# Designing a minibinder against a Corynebacterium DUF4192 family protein

The target is a DUF4192 family protein from Corynebacterium, or possibly one domain of it.

Target sequence: MSTHSHTLASHGEILANLPGILGFYPNNSLILAFFVDDEGVDTVRLGPVARFDLDEAVEKLTESRGRFAAWVHHLELDAVIAYMISDDIAQPVFDETATYLTSGASPLPPLLGVVQVPEIVTGAAWWSVYQ

Starting binder sequence: MEELEKILKKYGYELLEFEEYYDEEDGVIVFSLTIKDEDGEKIRVDIDENGVVMVQDANGNPEFFDVDQAPDEIKEVYEKIMESRQ

Co-folded model of the target and the binder:
Amino acid sequence: MSTHSHTLASHGEILANLPGILGFYPNNSLILAFFVDDEGVDTVRLGPVARFDLDEAVEKLTESRGRFAAWVHHLELDAVIAYMISDDIAQPVFDETATYLTSGASPLPPLLGVVQVPEIVTGAAWWSVYQ
Amino acid sequence: MEELEKILKKYGYELLEFEEYYDEEDGVIVFSLTIKDEDGEKIRVDIDENGVVMVQDANGNPEFFDVDQAPDEIKEVYEKIMESRQ
Repeated sequence: MSTHSHTLASHGEILANLPGILGFYPNNSLILAFFVDDEGVDTVRLGPVARFDLDEAVEKLTESRGRFAAWVHHLELDAVIAYMISDDIAQPVFDETATYLTSGASPLPPLLGVVQVPEIVTGAAWWSVYQ
Repeated sequence: MEELEKILKKYGYELLEFEEYYDEEDGVIVFSLTIKDEDGEKIRVDIDENGVVMVQDANGNPEFFDVDQAPDEIKEVYEKIMESRQ
């Protein structure tokens, strides 16, 4: 039995790579990690990563809904995982953001998960808030 | 626009392209710039008439924010664009 096909990175692996991708350690941020289906391989790969200030993400996504959806379509992005990263923003902001992202009003490709992360450090706790 | 080129050059950027378009779904005018940094990397900057900014790095990773939170070069570009539309 082989499980060595190119599988999706875990949440921990994606979070660990964010500083390298972004050029800084994200905080107070909504991170949208997009994935593309590689037809030549039975896996998906990490595509672009978008960042918003967490407490303004719903407003910015709403204000640019059409342009964001067009960007997703143009790049043929197949899926997304959302990471809400903060150690000092109130829980209602996380809850409202997750509600928006899962609402069908958001301009996202299929949402694979929404994850709340208190901080980006080795061994940091995180948890899924979307089922 | 030579004025935008001067602003960007002051901060070490070269303006490669400038486009203005109306986005029908969002109902806003968007000012789209392609700029080149000192390392030769191309960066895309979209600013709408309400100050919503997207900066896309050379690897295609976008960051979204309000112009009020933007670097000075983007603020100056926005101010110049909005001035010319008065």

All structures and outcomes here come from computed predictions, not from measurements.

## Variant 1: D23E and Q69R

If the binder takes on D23E and Q69R, its engagement with the target will likely be enhanced. Binder Gln69, in a loop, has no steady contact, whereas Arg69 forms salt bridges with the target's Asp53, Asp55 and Glu56 and lies against Glu56. On the binder's first strand, Glu23 rests on target Arg67 just as Asp23 does.

A long, positive side chain suits that acidic patch and is the likelier source of the gain, though this variant cannot separate the mutations. Both carry forward into the new parent, the design that later variants are built on and compared with.

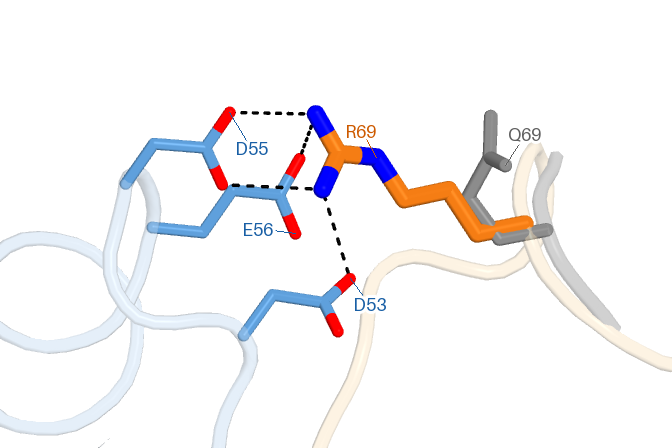
Q69R beside target Asp53, Asp55 and Glu56, with the old side chain in gray, the new one in orange and target residues in blue. Here and below, any dashes link polar atoms that lie close in one sampled model; only those that persist from model to model count as bonds in the text.

## Variant 2: D26H and E63R

Predicted binding after D26H and E63R moves sharply downward, and the model cannot place the binder with confidence. In the parent, the binder's loop residue Asp26 nestles against target Ser64, Gly66 and Arg67. It hydrogen-bonds to the backbone of Arg65, Gly66 and Arg67 and forms a salt bridge with Arg67. Binder Glu63, on the fifth strand, pairs with target Arg51.

Histidine gives up the first negative charge, and arginine reverses the second. Either could be responsible, and the parent stays.

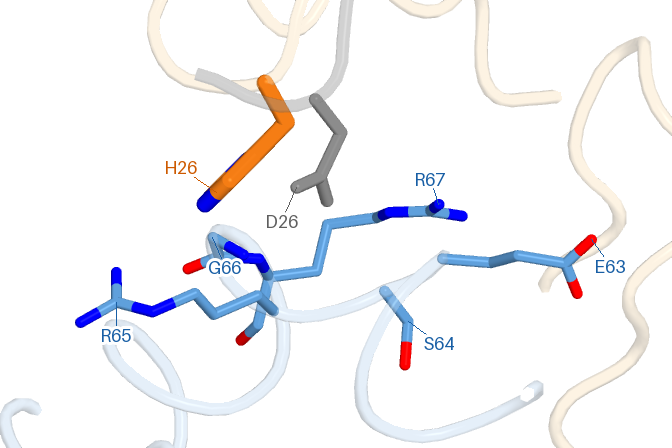
D26H, with the variant laid onto the parent's pose, near target Ser64, Arg65, Gly66 and Arg67.

## Variant 3: D26S

The complex with the binder bearing D26S is likely much looser than with the parent. Ser26 still touches target Gly66 and Arg67 and hydrogen-bonds to their backbone, but it loses the Arg67 salt bridge, the Ser64 contact and the bond to the Arg65 backbone.

Elsewhere, binder Glu25 loses its salt bridge with target Arg65, and binder Val52 trades its contact with target Glu63 for a backbone hydrogen bond to Arg67. A small hydroxyl seems a poor substitute for aspartate's carboxylate, so Asp26 stays.

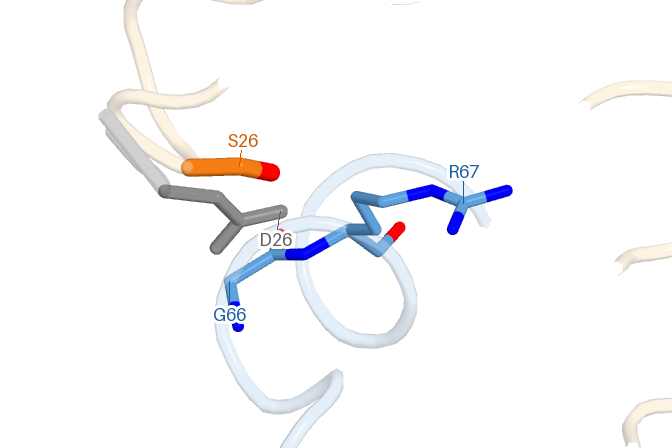
D26S, with the old binder laid onto the new pose, beside target Gly66 and Arg67.

## Variant 4: E63L

With E63L, the binder's engagement will likely be badly impaired. Leu63 still lies against target Arg51 and also reaches target Phe24, but it cannot form glutamate's salt bridge. The link between binder Glu25 and target Arg65 disappears too. The added hydrophobic contact apparently does not pay for leaving Arg51 without its acidic partner, and the mutation is dropped.

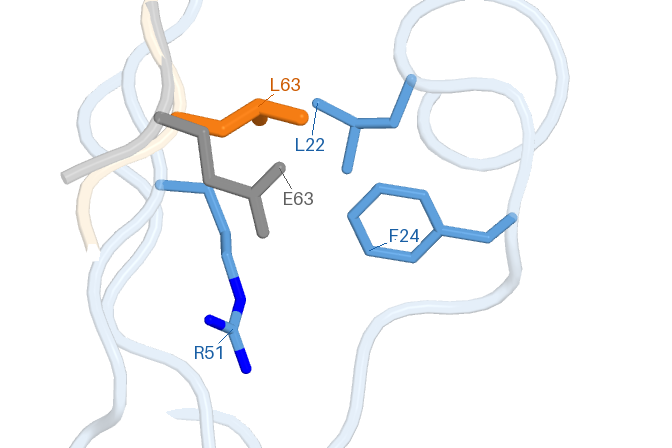
E63L beside target Leu22, Phe24 and Arg51.

## Variant 5: D48Q and N61V

Per the model, binding after D48Q and N61V falls far below the parent's, with no reliable docked arrangement. Asp48, on the binder's third strand, normally touches target Arg67 and forms a salt bridge with it. Asn61, on the fifth strand, hydrogen-bonds to the backbone of target Val49.

Glutamine removes the charge, and valine has no polar side-chain group to offer. The blame cannot be divided between them, and neither is kept.

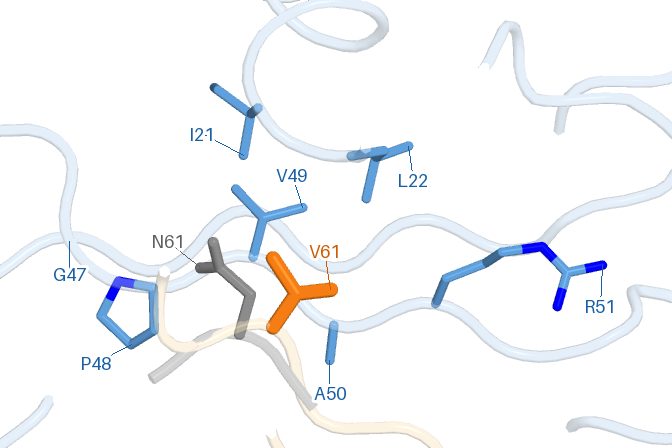
N61V near target Ile21, Pro48, Val49 and Ala50.

## Variant 6: D26E and E63G

The complex bearing D26E and E63G is likely far looser, and its geometry is too uncertain to read contacts from. Glutamate keeps the charge of binder Asp26, but its extra methylene could shift the carboxylate away from the backbone of target Arg65 to Arg67. Glycine removes the binder's salt bridge to target Arg51 and tends to destabilize strands.

Since position 63 is already sensitive on its own, this does not show whether Glu26 would be tolerated. The parent stays.

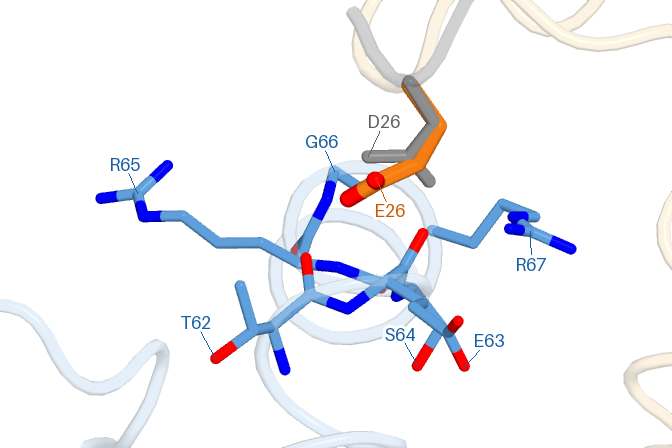
D26E, with the variant laid onto the parent's pose, near target Ser64, Arg65, Gly66 and Arg67.

## Variant 7: E63I

If the binder takes on E63I, its engagement will likely be severely impaired. Isoleucine generally suits a strand and here still leans on target Arg51, but the salt bridge is gone. No other contact is lost, which makes this cleaner evidence than E63L that the carboxylate matters. Binder Glu63 stays.

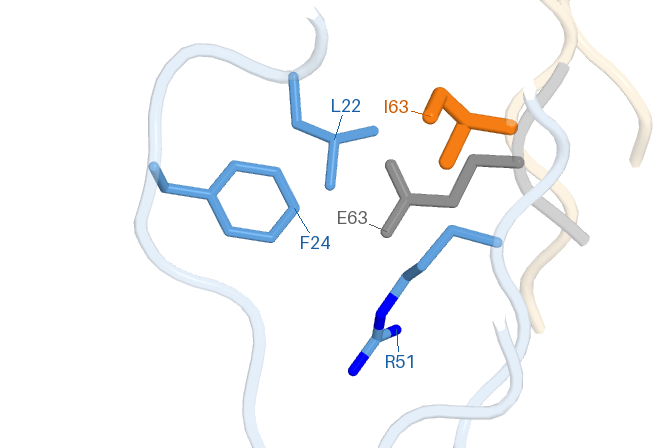
E63I beside target Leu22, Phe24 and Arg51.

## Variant 8: N61H

Predicted binding after N61H moves neither up nor down to any clear degree. Binder His61 keeps asparagine's hydrogen bond to the backbone of target Val49 and adds contacts with Ile21, Pro48 and Val49. The position seems to accept a larger polar side chain, but the extra packing brings no net gain, so the parent stays.

The salt bridge from binder Glu25 to target Arg65 is lost here as well. That suggests it is not the main reason D26S and E63L fare poorly.

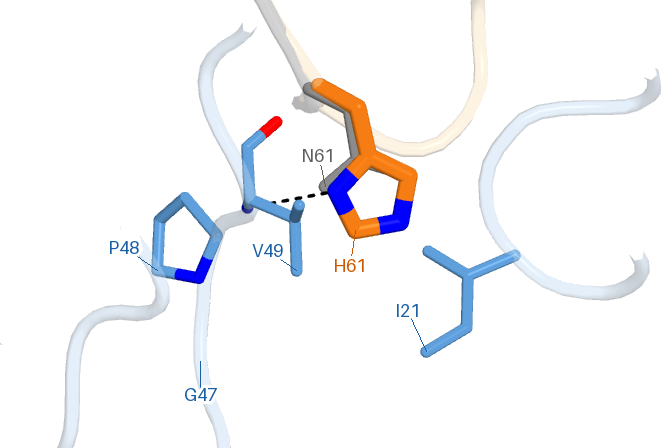
N61H beside target Ile21, Pro48 and Val49.

## Variant 9: F65P

The complex bearing F65P is likely much looser than the parent's. Binder Phe65 only grazes target Glu56 and Lys60, and proline still grazes Lys60, so little changes directly.

The damage shows up earlier in the fifth strand. Binder Pro62 loses its backbone hydrogen bond with target Arg51, and binder Glu63 loses both its packing and its salt bridge there. Proline restricts the backbone and lacks an amide hydrogen, so it probably distorts the strand that pairs with the target. It is not kept.

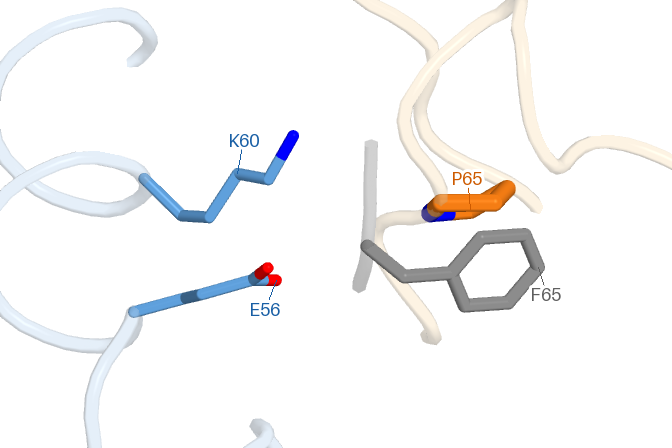
F65P near target Glu56 and Lys60.

## Variant 10: E25W and F64Q

With E25W and F64Q, engagement will likely be greatly impaired, and the model settles on no convincing complex. In the parent, the binder's loop residue Glu25 touches target Gly66 and pairs with Arg65. Binder Phe64 makes a backbone hydrogen bond with target Arg51 while its ring sits against Phe52 and Phe68.

Glutamine could keep the backbone bond but is a poor match for those aromatic rings. That is a plausible cause, although the bulky tryptophan may contribute. Both are dropped.

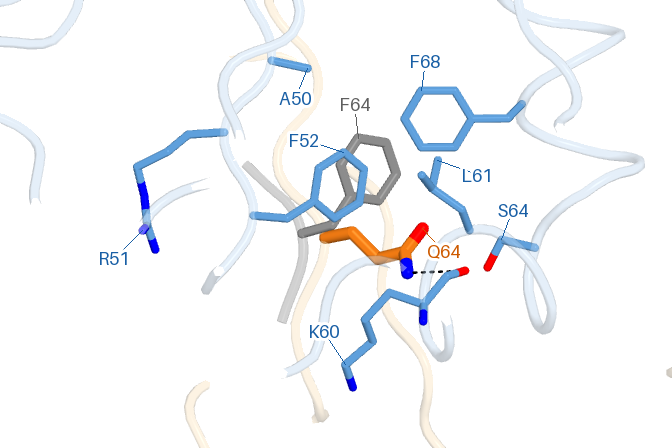
F64Q near target Arg51, Phe52 and Phe68.

## Variant 11: D26Y and D66Q

Per the model, binding after D26Y and D66Q moves steeply downward, leaving no trustworthy pose. Tyrosine puts a large, neutral ring where binder Asp26 meets the target's backbone and Arg67. Glutamine replaces Asp66, which in the parent simply rests on target Lys60 from the fifth strand.

Given D26S, losing Asp26 could be enough to explain this, so we learn little about position 66. The parent stays.

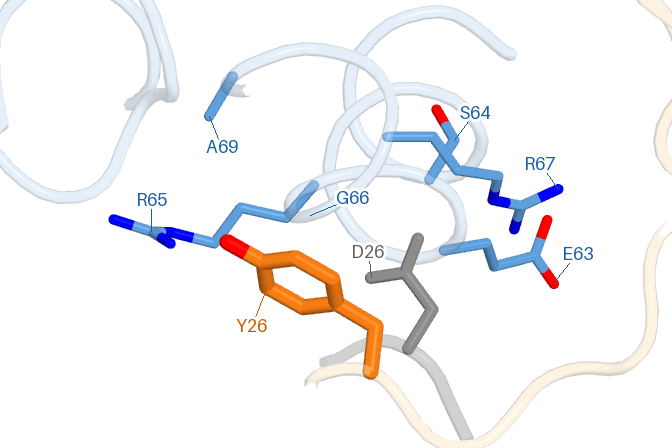
D26Y, with the variant laid onto the parent's pose, near target Ser64, Arg65, Gly66 and Arg67.

## Variant 12: V52L and R69K

The complex bearing V52L and R69K is likely no different in strength from the parent's. On the binder's fourth strand, Leu52 keeps valine's contact with target Glu63 and also reaches Lys60. Binder Lys69 retains the salt bridges to target Asp53 and Glu56, but loses the one to Asp55 and the packing on Glu56.

Both swaps may be harmless, or a small gain may offset a small loss. Neither carries forward.

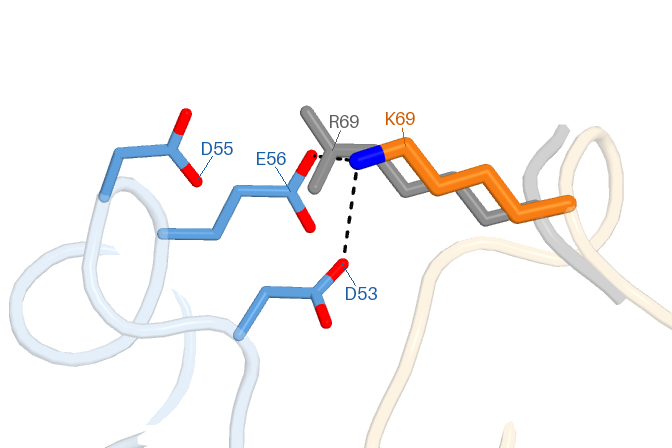
R69K beside target Asp53, Asp55 and Glu56.

## Variant 13: D66S

If the binder takes on D66S, its engagement will likely be enhanced. Where binder Asp66 only rests on target Lys60, Ser66 hydrogen-bonds to both Lys60 and Glu56 and adds a backbone hydrogen bond to Glu56.

A hydroxyl can both donate and accept hydrogen bonds, which suits a spot between opposite charges. Removing a carboxylate near Glu56 may also relieve repulsion. The gain comes despite the loss of binder Glu25's salt bridge with target Arg65. D66S joins D23E and Q69R in the new parent.

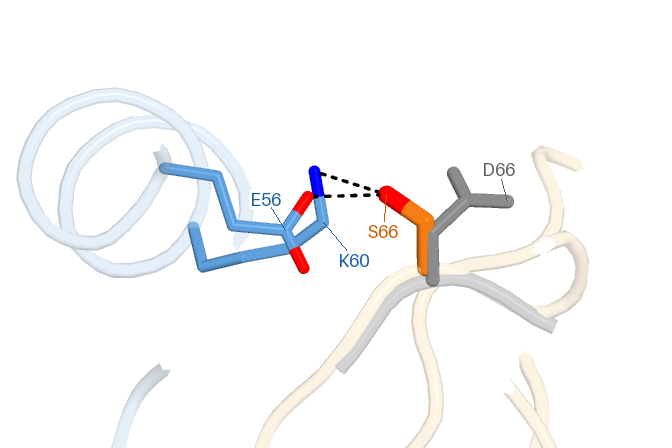
D66S beside target Glu56 and Lys60.

## Variant 14: E25Q and V30K

Predicted binding after E25Q and V30K moves far downward. Binder Gln25 touches target Gly66 just as glutamate does. On the second strand, Lys30 keeps valine's contact with target Arg67 but brings a positive charge close to it.

The binder's surrounding network rearranges: Asp26 loses its salt bridge to Arg67, Glu23 and Asp48 stop packing against it, and Asp46 gains a salt bridge to it. Charge repulsion from Lys30 is the likelier cause, though it is not tested alone. The parent stays.

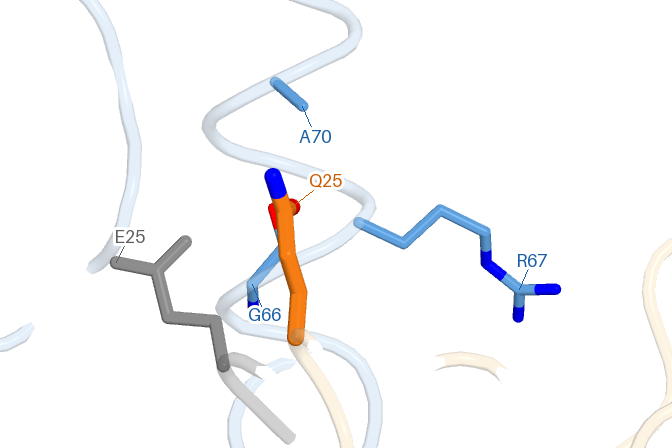
E25Q near target Gly66, Arg67 and Ala70.

## Variant 15: E63G and A70L

The complex bearing E63G and A70L is likely far looser than the parent's. Binder Gly63 hardly reaches target Arg51, giving up glutamate's packing and salt bridge. Binder Ser66 also loses its backbone hydrogen bond to target Glu56. Loop position 70 has no steady target contact as either alanine or leucine.

An indirect effect of Leu70 is possible, but the result fits every other replacement of binder Glu63. Neither mutation is kept.

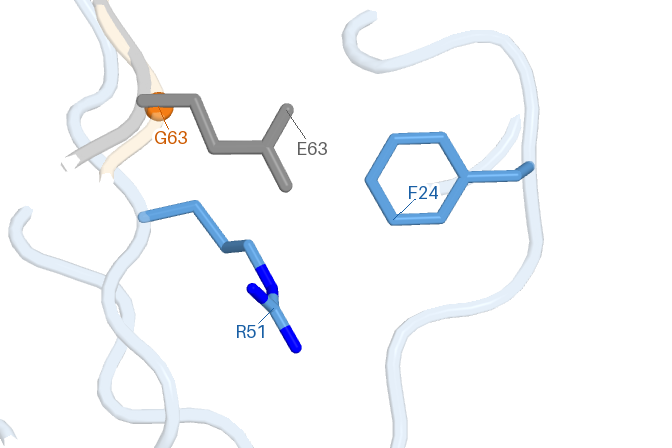
E63G near target Phe24 and Arg51.

## Variant 16: R69N

With R69N, the binder's engagement will likely be impaired. The shorter, neutral Asn69 hydrogen-bonds to target Glu56 but forms none of arginine's salt bridges with Asp53, Asp55 and Glu56. Binder Ser66 also loses its hydrogen bonds to Glu56 and Lys60.

This single change supports the value of a long, positive side chain here, and suggests that Arg69 helps hold the neighboring contacts in place. Arg69 stays.

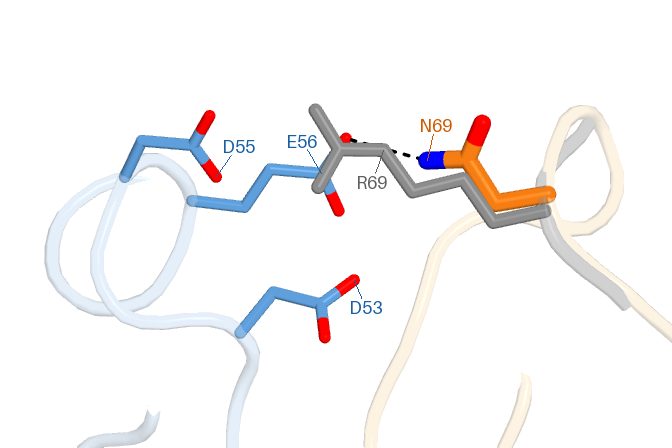
R69N beside target Asp53, Asp55 and Glu56.

## Variant 17: Q56L and F65Y

Per the model, binding after Q56L and F65Y stays about level with the parent's. Position 56, on the binder's fourth strand, only brushes target Trp71 as either glutamine or leucine. Binder Tyr65 skims target Glu56 and Lys60 as phenylalanine does, and now Asp53 too.

Both side chains seem peripheral, and tyrosine, unlike proline, is compatible with a regular strand. The parent stays.

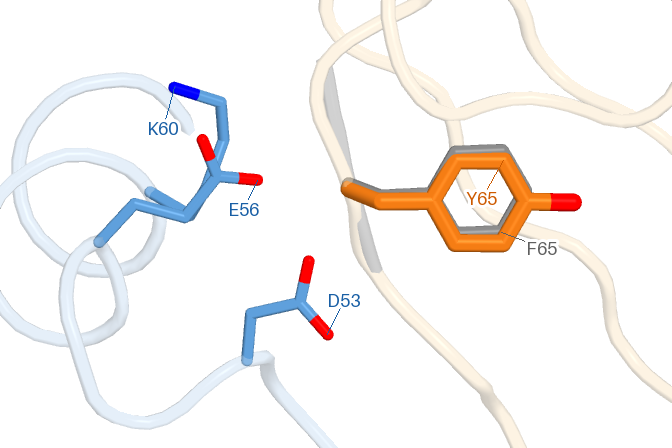
F65Y near target Asp53, Glu56 and Lys60.

## The best design and what the target wants

The best design is variant 13, carrying D23E, D66S and Q69R. It has a confidently modelled interface and is predicted to bind far better than the starting binder.

Final sequence: MEELEKILKKYGYELLEFEEYYEEEDGVIVFSLTIKDEDGEKIRVDIDENGVVMVQDANGNPEFFSVDRAPDEIKEVYEKIMESRQ

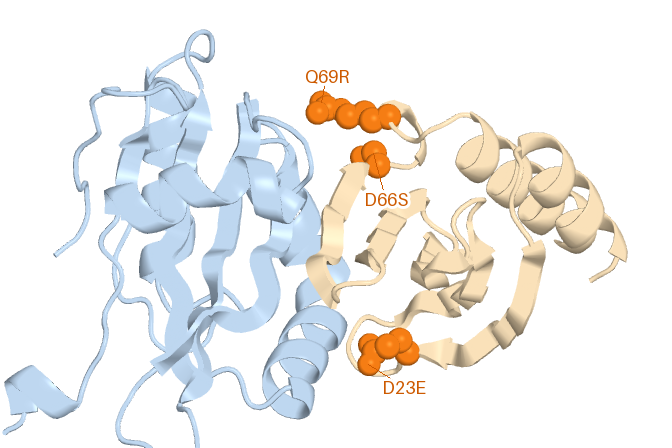
The whole final complex, with the target in pale blue, the binder in pale orange and the side chains that differ from the start as orange spheres.

The predictions favor a binder whose fifth strand pairs with the target's strand, using the backbone of Pro62 and Phe64 to bond with target Arg51. Along that binder strand, they favor glutamate at 63 for Arg51 and a polar residue, asparagine or histidine, at 61 for the Val49 backbone. Pro62 covers target Ala50 and Trp71, and Phe64 meets target Phe52 and Phe68. Keeping that aromatic ring looks prudent, although it is never changed alone.

Around target Arg67, the predictions favor an acidic, compact setting: binder Asp26 above all, accompanied by Asp48, Glu23 and a neutral Val30. At the target's Asp53, Asp55 and Glu56, they favor arginine at binder position 69, with lysine a possible alternative. Serine is preferred over aspartate at binder position 66, between target Glu56 and Lys60.

The changes to avoid, by these predictions, are removing the acid at binder position 26 or 63, placing a positive charge beside target Arg67, and putting proline at binder position 65. Extra packing at binder positions 52 and 61 brings no clear predicted gain, and at 63 it does not make up for the lost charge.